# Designing a minibinder for Pseudomonas CopC

A phenylalanine sits in a loop of CopC, a periplasmic copper-binding protein from Pseudomonas, beside a second loop carrying a valine and an aspartate. These loops and their adjoining strands face the two helices of a 75-residue minibinder.

Target sequence: MKLSTALCFVFASTVSSLTWAHAHLQAPSPAEGSTVAAPAELRLTFTEGVEPAFSEVTLTDSTGNSTKAQVHRADNDTAVLVATPAAPLHAGSWTVHWKVVSVDTHRSEGQYTFNVK

Starting binder: SLYAERQALRDTLATLDRKEPIFVQEIREAGARAGGKDPAKTARQIRDLRKLFRDFRQKVLRKLATVERLIAAAQ

Computed backbone of the complex, before any changes:
Amino acid sequence: MKLSTALCFVFASTVSSLTWAHAHLQAPSPAEGSTVAAPAELRLTFTEGVEPAFSEVTLTDSTGNSTKAQVHRADNDTAVLVATPAAPLHAGSWTVHWKVVSVDTHRSEGQYTFNVK
Amino acid sequence: SLYAERQALRDTLATLDRKEPIFVQEIREAGARAGGKDPAKTARQIRDLRKLFRDFRQKVLRKLATVERLIAAAQ
Repeated sequence: MKLSTALCFVFASTVSSLTWAHAHLQAPSPAEGSTVAAPAELRLTFTEGVEPAFSEVTLTDSTGNSTKAQVHRADNDTAVLVATPAAPLHAGSWTVHWKVVSVDTHRSEGQYTFNVK
Repeated sequence: SLYAERQALRDTLATLDRKEPIFVQEIREAGARAGGKDPAKTARQIRDLRKLFRDFRQKVLRKLATVERLIAAAQ
């Protein structure tokens, strides 16, 4: 009669749940709270890639008037959304509202403010 | 959680369903403003836009099907 086999403990599976990450705004240009000459474009850097076709950027001035910007992906970086205002930005405070769909298929949204001199 | 992921994917589908007809209408209006001079271009733009939405919608639906199978397996 031969050998009992030693009991093997079941490997604990690493429960690295796939992070269902939402894209978060990591860095805007112009920076939040900055005062700059009217930019020709805004650059929004996210924590992951975004899909410009399914994303929106809206610019609201200090009187509450809102306009949509045209959005596209920056060359060579899927995490950078470029927003081109429909018209030159006049002096004052501007709120940037962003709604994005990540390449990982999740929606997220937020806002920040900057100033035009 | 799996239930939160299912809801997030459903929310993305709702966003796609809302935006597609808006973009199609914008393409039609741009063609009309050009006087209808190139209707084949307008048709190609609409076809290409619908393909873009269809391809991404399929990606979302495949993920949703996986999540639903995992929910069912956990019951």

All structures and binding outcomes here are computed, not measured. Each variant adds a binder mutation to the best design so far, the incumbent, and is compared with it.

## Along the two helices

Problem: Should T12Y, in helix 1, be considered a downgrade from the incumbent?

Solution: Yes, a large predicted downgrade. Binder T12 hydrogen-bonds to the backbone of target T105, while the tyrosine variant cannot be placed reliably. The long ring probably cannot fit where threonine's short side chain does.

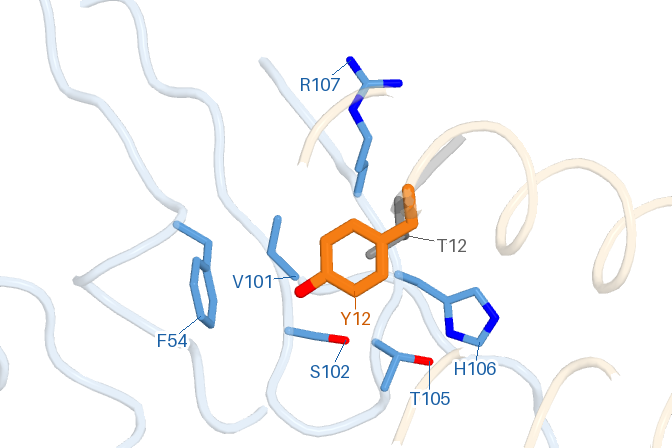
T12Y near target T105 and H106, overlaid on the earlier pose, with the old side chain gray, the new one orange and target residues blue. These views use one predicted model apiece and draw its polar contacts as dashes; the discussion ignores those that don't recur across predictions.

Problem: How does F23R, in helix 1, alter recognition of the target?

Solution: Predicted recognition improves. Phenylalanine rests against target A53, whereas arginine hydrogen-bonds to the backbone of both A53 and S55, suggesting that this loop edge suits a long donor. Elsewhere, binder L52 gains contact with target F54, and binder E5 loses its hydrogen bond to target W20. F23R joins the incumbent.

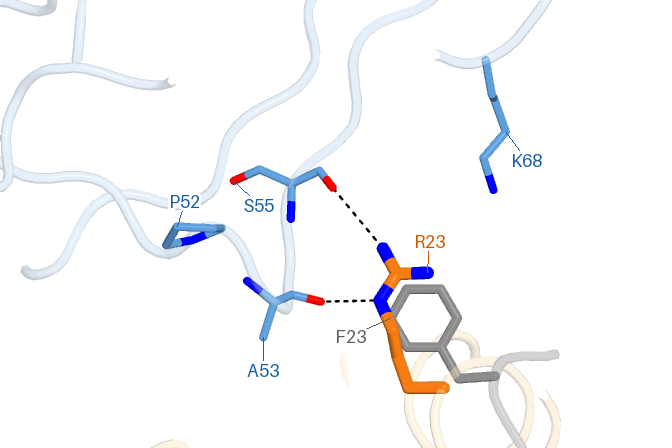
F23R beside target A53 and S55.

Problem: What's the call on F56Y, in helix 2: keep, cut or indifferent?

Solution: Cut; predicted binding worsens sharply. Binder F56 nestles among target E51, F54, V101, V103 and T105. Tyrosine adds hydrogen bonds to the backbone of target S102 and T105 but loses E51 and V103. Accommodating the hydroxyl may pull the ring out of its best position.

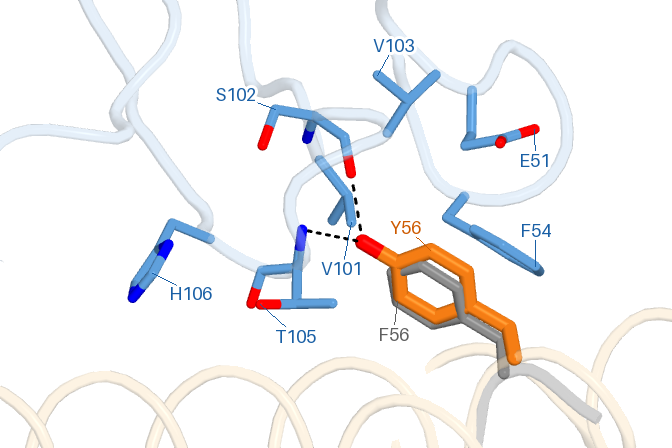
F56Y among target E51, F54, V101, S102 and T105.

Problem: Is V60F, in helix 2, a step down from the incumbent?

Solution: Yes, the prediction is far worse. Valine lies against target T105, and phenylalanine leaves the binding arrangement uncertain. There is probably too little room for a ring.

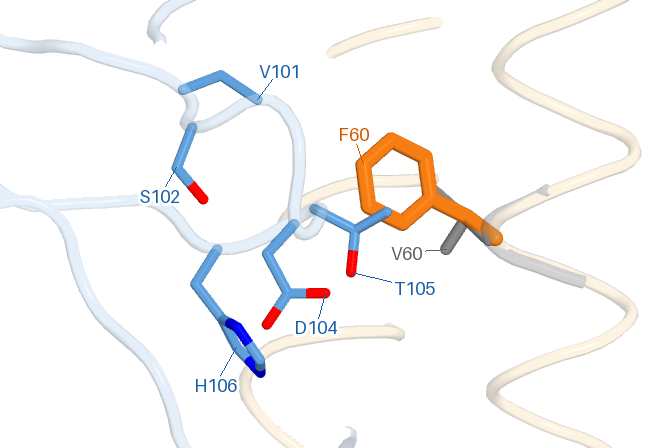
V60F near target D104 and T105, overlaid on the earlier pose.

## Around the phenylalanine loop

Problem: What does L52F, in helix 2, do to recognition?

Solution: Modelled recognition is essentially unchanged. Leucine touches target F54, and phenylalanine also reaches E51 and A53. Binder R18 gains a salt bridge to target E56, while binder T15 loses its hydrogen bond to target R107. Broader contact brings no evident gain, so leucine stays.

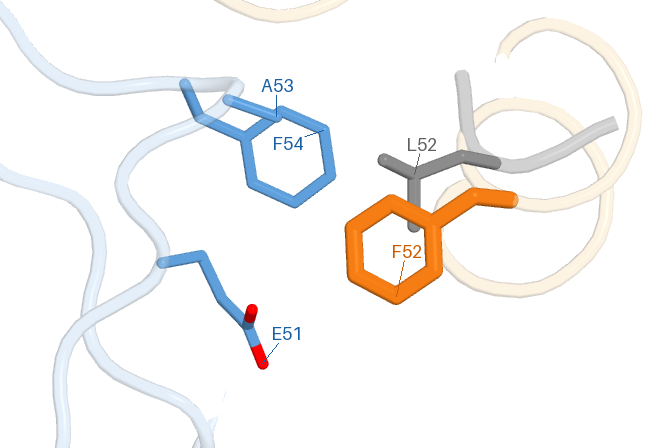
L52F beside target E51, A53 and F54.

Problem: Keep, cut or indifferent on F56A, in helix 2?

Solution: Cut; expected binding falls steeply. Alanine removes the ring that spans target F54, V101 and T105, and no dependable complex emerges. A methyl group presumably leaves that space unfilled.

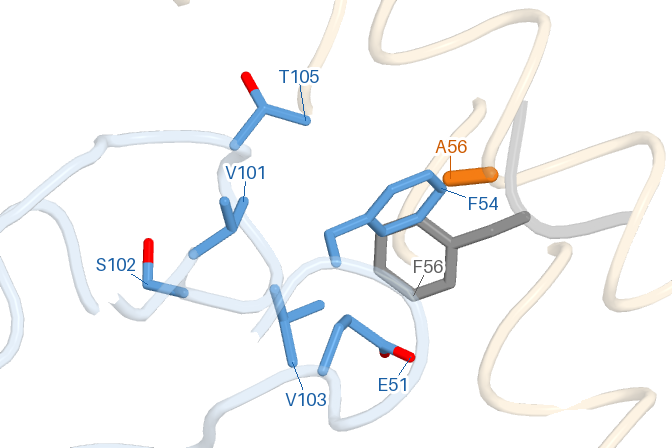
F56A among target F54, V101 and T105.

Problem: Should R23W, in helix 1, count as a downgrade?

Solution: Yes, a predicted downgrade. Tryptophan leans on target A53 and keeps a hydrogen bond to its backbone, but loses arginine's bond to target S55. Binder L52 also lets go of target F54. Arginine outranks both aromatics tried here, plausibly because it bridges both backbone sites.

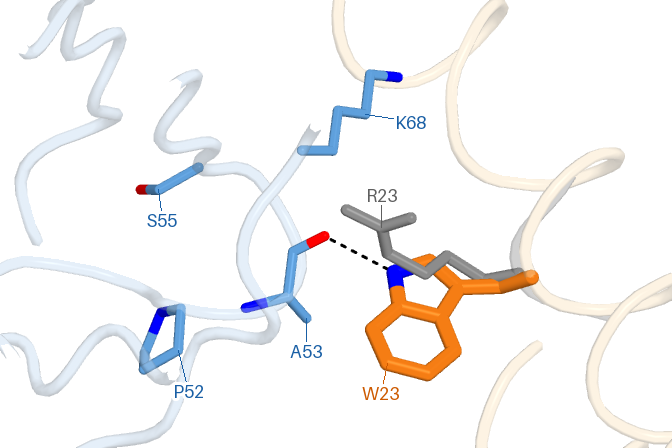
R23W beside target A53 and S55.

Problem: How does K19R, in helix 1, change recognition?

Solution: Predicted recognition holds about level. Both side chains lie against target F54 and form a salt bridge with target E56, and arginine adds a hydrogen bond to the F54 backbone. Binder T12 gains packing against target T105, while binder T15 loses its bond to target R107. These changes may offset each other, and lysine stays.

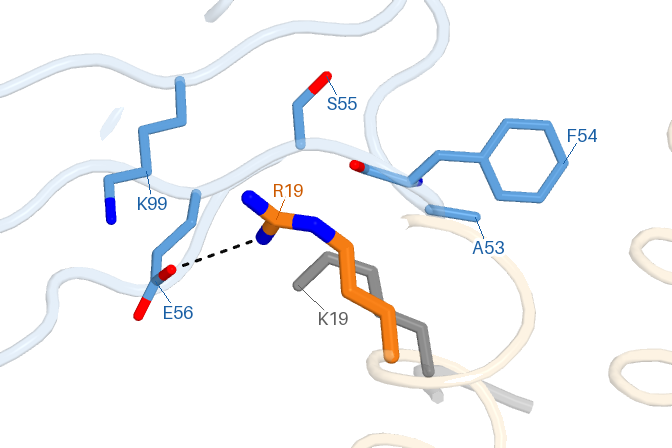
K19R beside target F54 and E56.

## The aspartate loop and its neighbours

Problem: What's the verdict on K63Y, in helix 2: keep, cut or indifferent?

Solution: Cut; modelled binding is much worse. Lysine forms a salt bridge with target D104 and hydrogen-bonds to its backbone and to target T105. Tyrosine retains only the packing against T105. An uncharged ring seems a poor replacement for a flexible amine beside this aspartate.

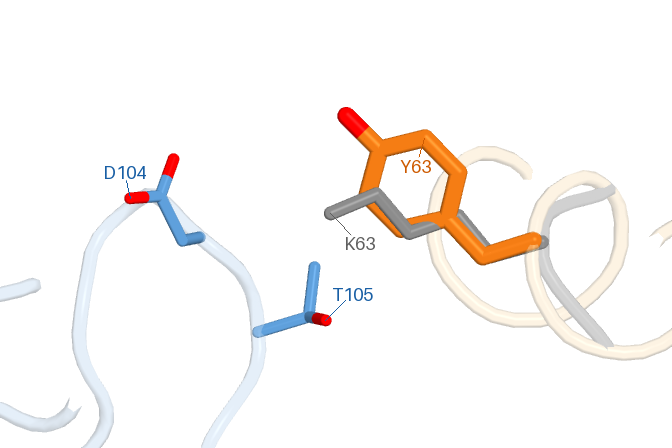
K63Y beside target D104 and T105, with the old binder overlaid on the new pose.

Problem: Does E5L, in helix 1, rank as a downgrade?

Solution: Yes, binding is predicted to weaken. Glutamate contacts target T19, W20 and H106, hydrogen-bonding to the histidine. Leucine merely grazes H106, probably because it has less reach and no polar tip.

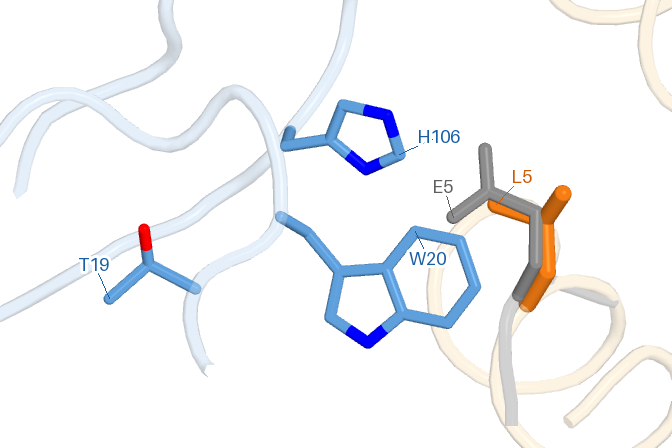
E5L near target T19, W20 and H106.

Problem: How does F56I, in helix 2, affect recognition?

Solution: Predicted recognition worsens greatly. Phenylalanine's seat between target F54, V101 and T105 gives way to an uncertain placement of the binder. Isoleucine is hydrophobic too, so the flat ring's size and shape likely matter.

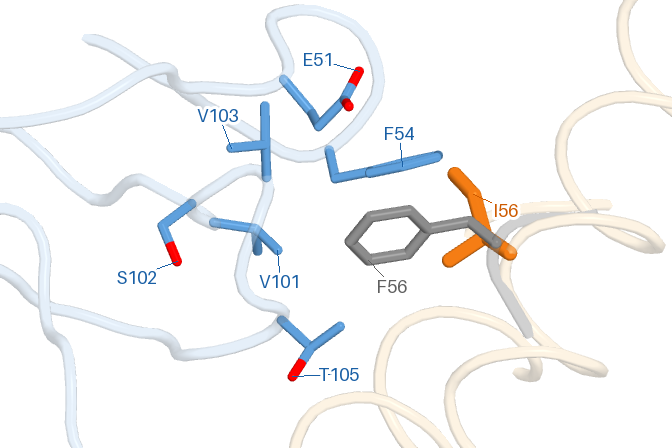
F56I among target F54, V101 and T105, overlaid on the earlier pose.

Problem: For K59T, in helix 2, is it keep, cut or indifferent?

Solution: Cut; computed binding deteriorates badly. Lysine lies along target T105 and hydrogen-bonds to the backbone of target V103. Threonine yields no trustworthy docking and is probably too short to do both jobs.

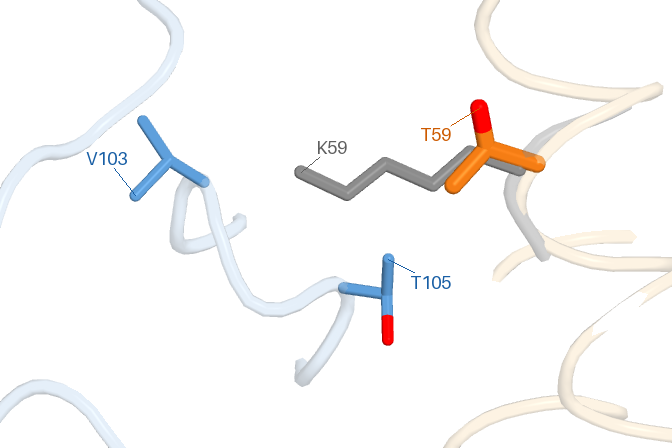
K59T near target V103 and T105, overlaid on the earlier pose.

Problem: Is T12Y a downgrade now that the incumbent carries R23?

Solution: Yes, again a large predicted one. Threonine still bonds to the backbone of target T105, and the tyrosine variant still finds no reliable position. The change farther along helix 1 apparently does nothing to make room for it.

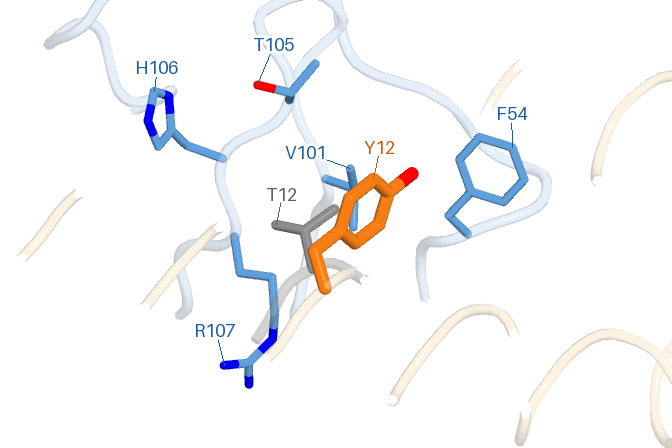
T12Y near target T105, H106 and R107, overlaid on the earlier pose.

## From the binder's tip to the central patch

Problem: How does S1L, at the binder's N-terminus, alter recognition?

Solution: Predicted recognition improves. Serine only brushes target W20, and leucine has no persistent contact with the target, so the contacts do not explain the gain. S1L is carried forward alongside F23R.

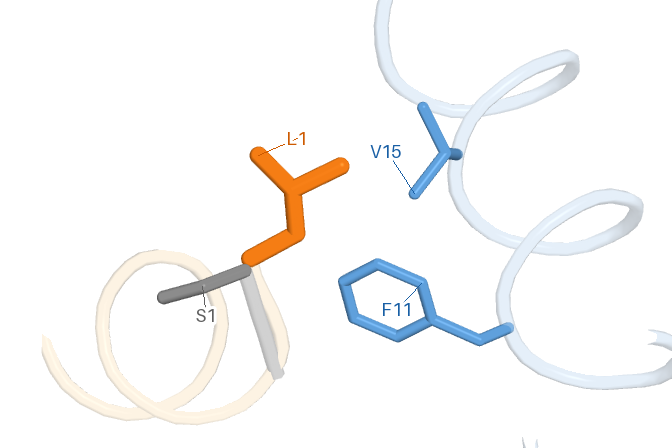
S1L with target F11 and V15, the old binder overlaid on the new pose.

Problem: What's the call on K19M, in helix 1: keep, cut or indifferent?

Solution: Keep; predicted binding improves. Methionine gives up lysine's salt bridge to target E56 and instead rests against both E56 and target F54. With lysine and arginine about level, a flexible nonpolar chain may suit the neighbouring ring better than either charged one. The incumbent now carries S1L/K19M/F23R.

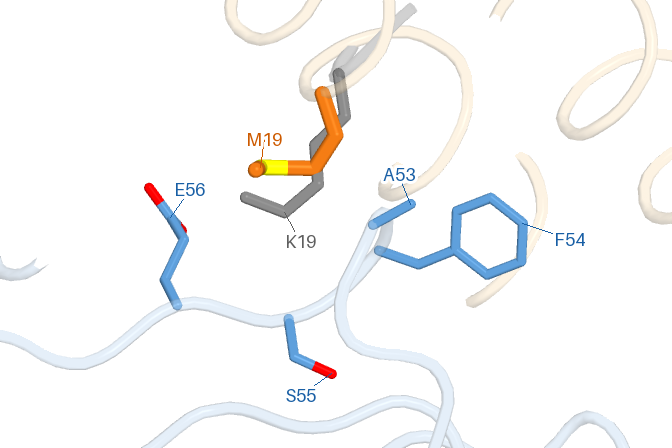
K19M beside target F54 and E56.

Problem: Should F56A be considered a downgrade from this incumbent?

Solution: Yes, a severe one in the prediction. Binder F56 contacts target E51, F54, V101 and T105, and alanine again leaves the complex ill-defined. The gains elsewhere do not appear to replace the ring.

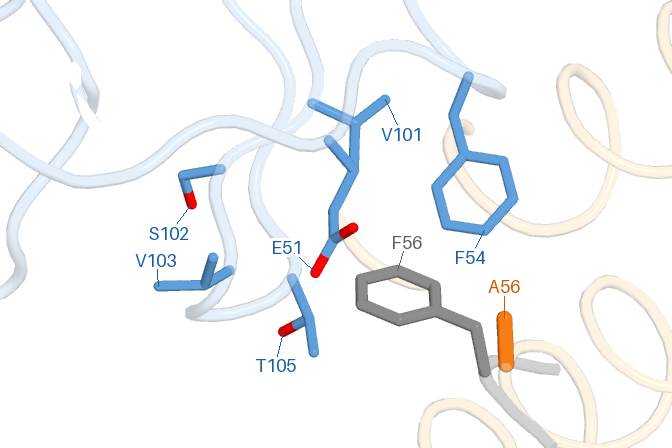
F56A among target E51, F54, V101 and T105, overlaid on the earlier pose.

Problem: How does F56Y change recognition in this background?

Solution: Modelled recognition worsens, though less steeply than before. Tyrosine keeps target F54, V101 and T105 and again bonds to the backbone of S102 and T105. It loses target E51, and binder K63 loses its hydrogen bond to the backbone of target D104. The hydroxyl seems to cost more than it returns, so phenylalanine stays.

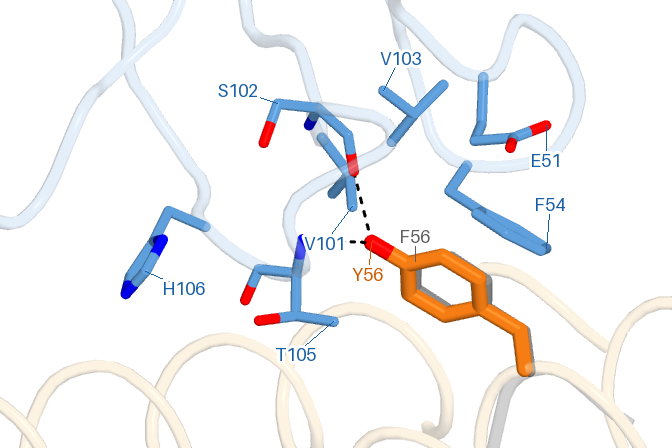
F56Y among target E51, F54, V101, S102 and T105.

## The whole interface

The best design overall is S1L/K19M/F23R. It ranks far above the start in predicted binding, with a confidently modelled interface.

Final binder: LLYAERQALRDTLATLDRMEPIRVQEIREAGARAGGKDPAKTARQIRDLRKLFRDFRQKVLRKLATVERLIAAAQ

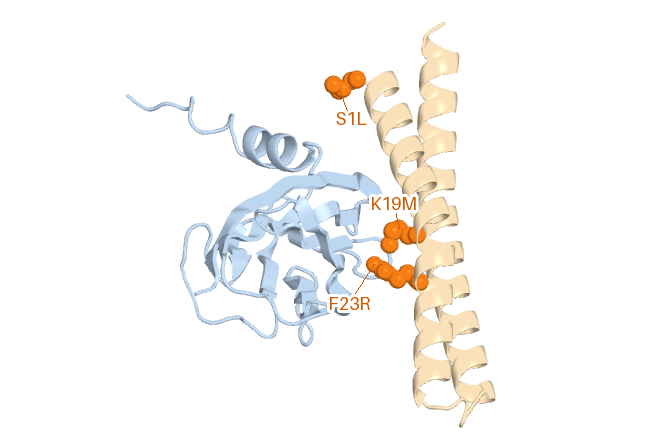
The final complex, with the target pale blue, the binder pale orange and the side chains that differ from the start as orange spheres.

The predictions favor a nonpolar cover for target F54, supplied by binder L16, M19, L52, F53 and F56. Position 56 calls for phenylalanine, which also reaches target V101 and T105 and outranks alanine, isoleucine and tyrosine.

Around that centre, they favor long polar side chains: binder R23 for the backbone of target A53 and S55, binder K59 for the backbone of target V103, binder K63 for target D104, and binder E5 for target H106. Methionine is preferred at binder position 19, while binder R18 supplies a salt bridge to target E56. Leucine is favored at position 1 for reasons that remain unclear.

Near target T105, the predictions favor compact residues at binder positions 12 and 60. They argue against bulky rings there, against shortening K59 or removing K63's charge, and against assuming that extra hydrogen bonds make a better fit.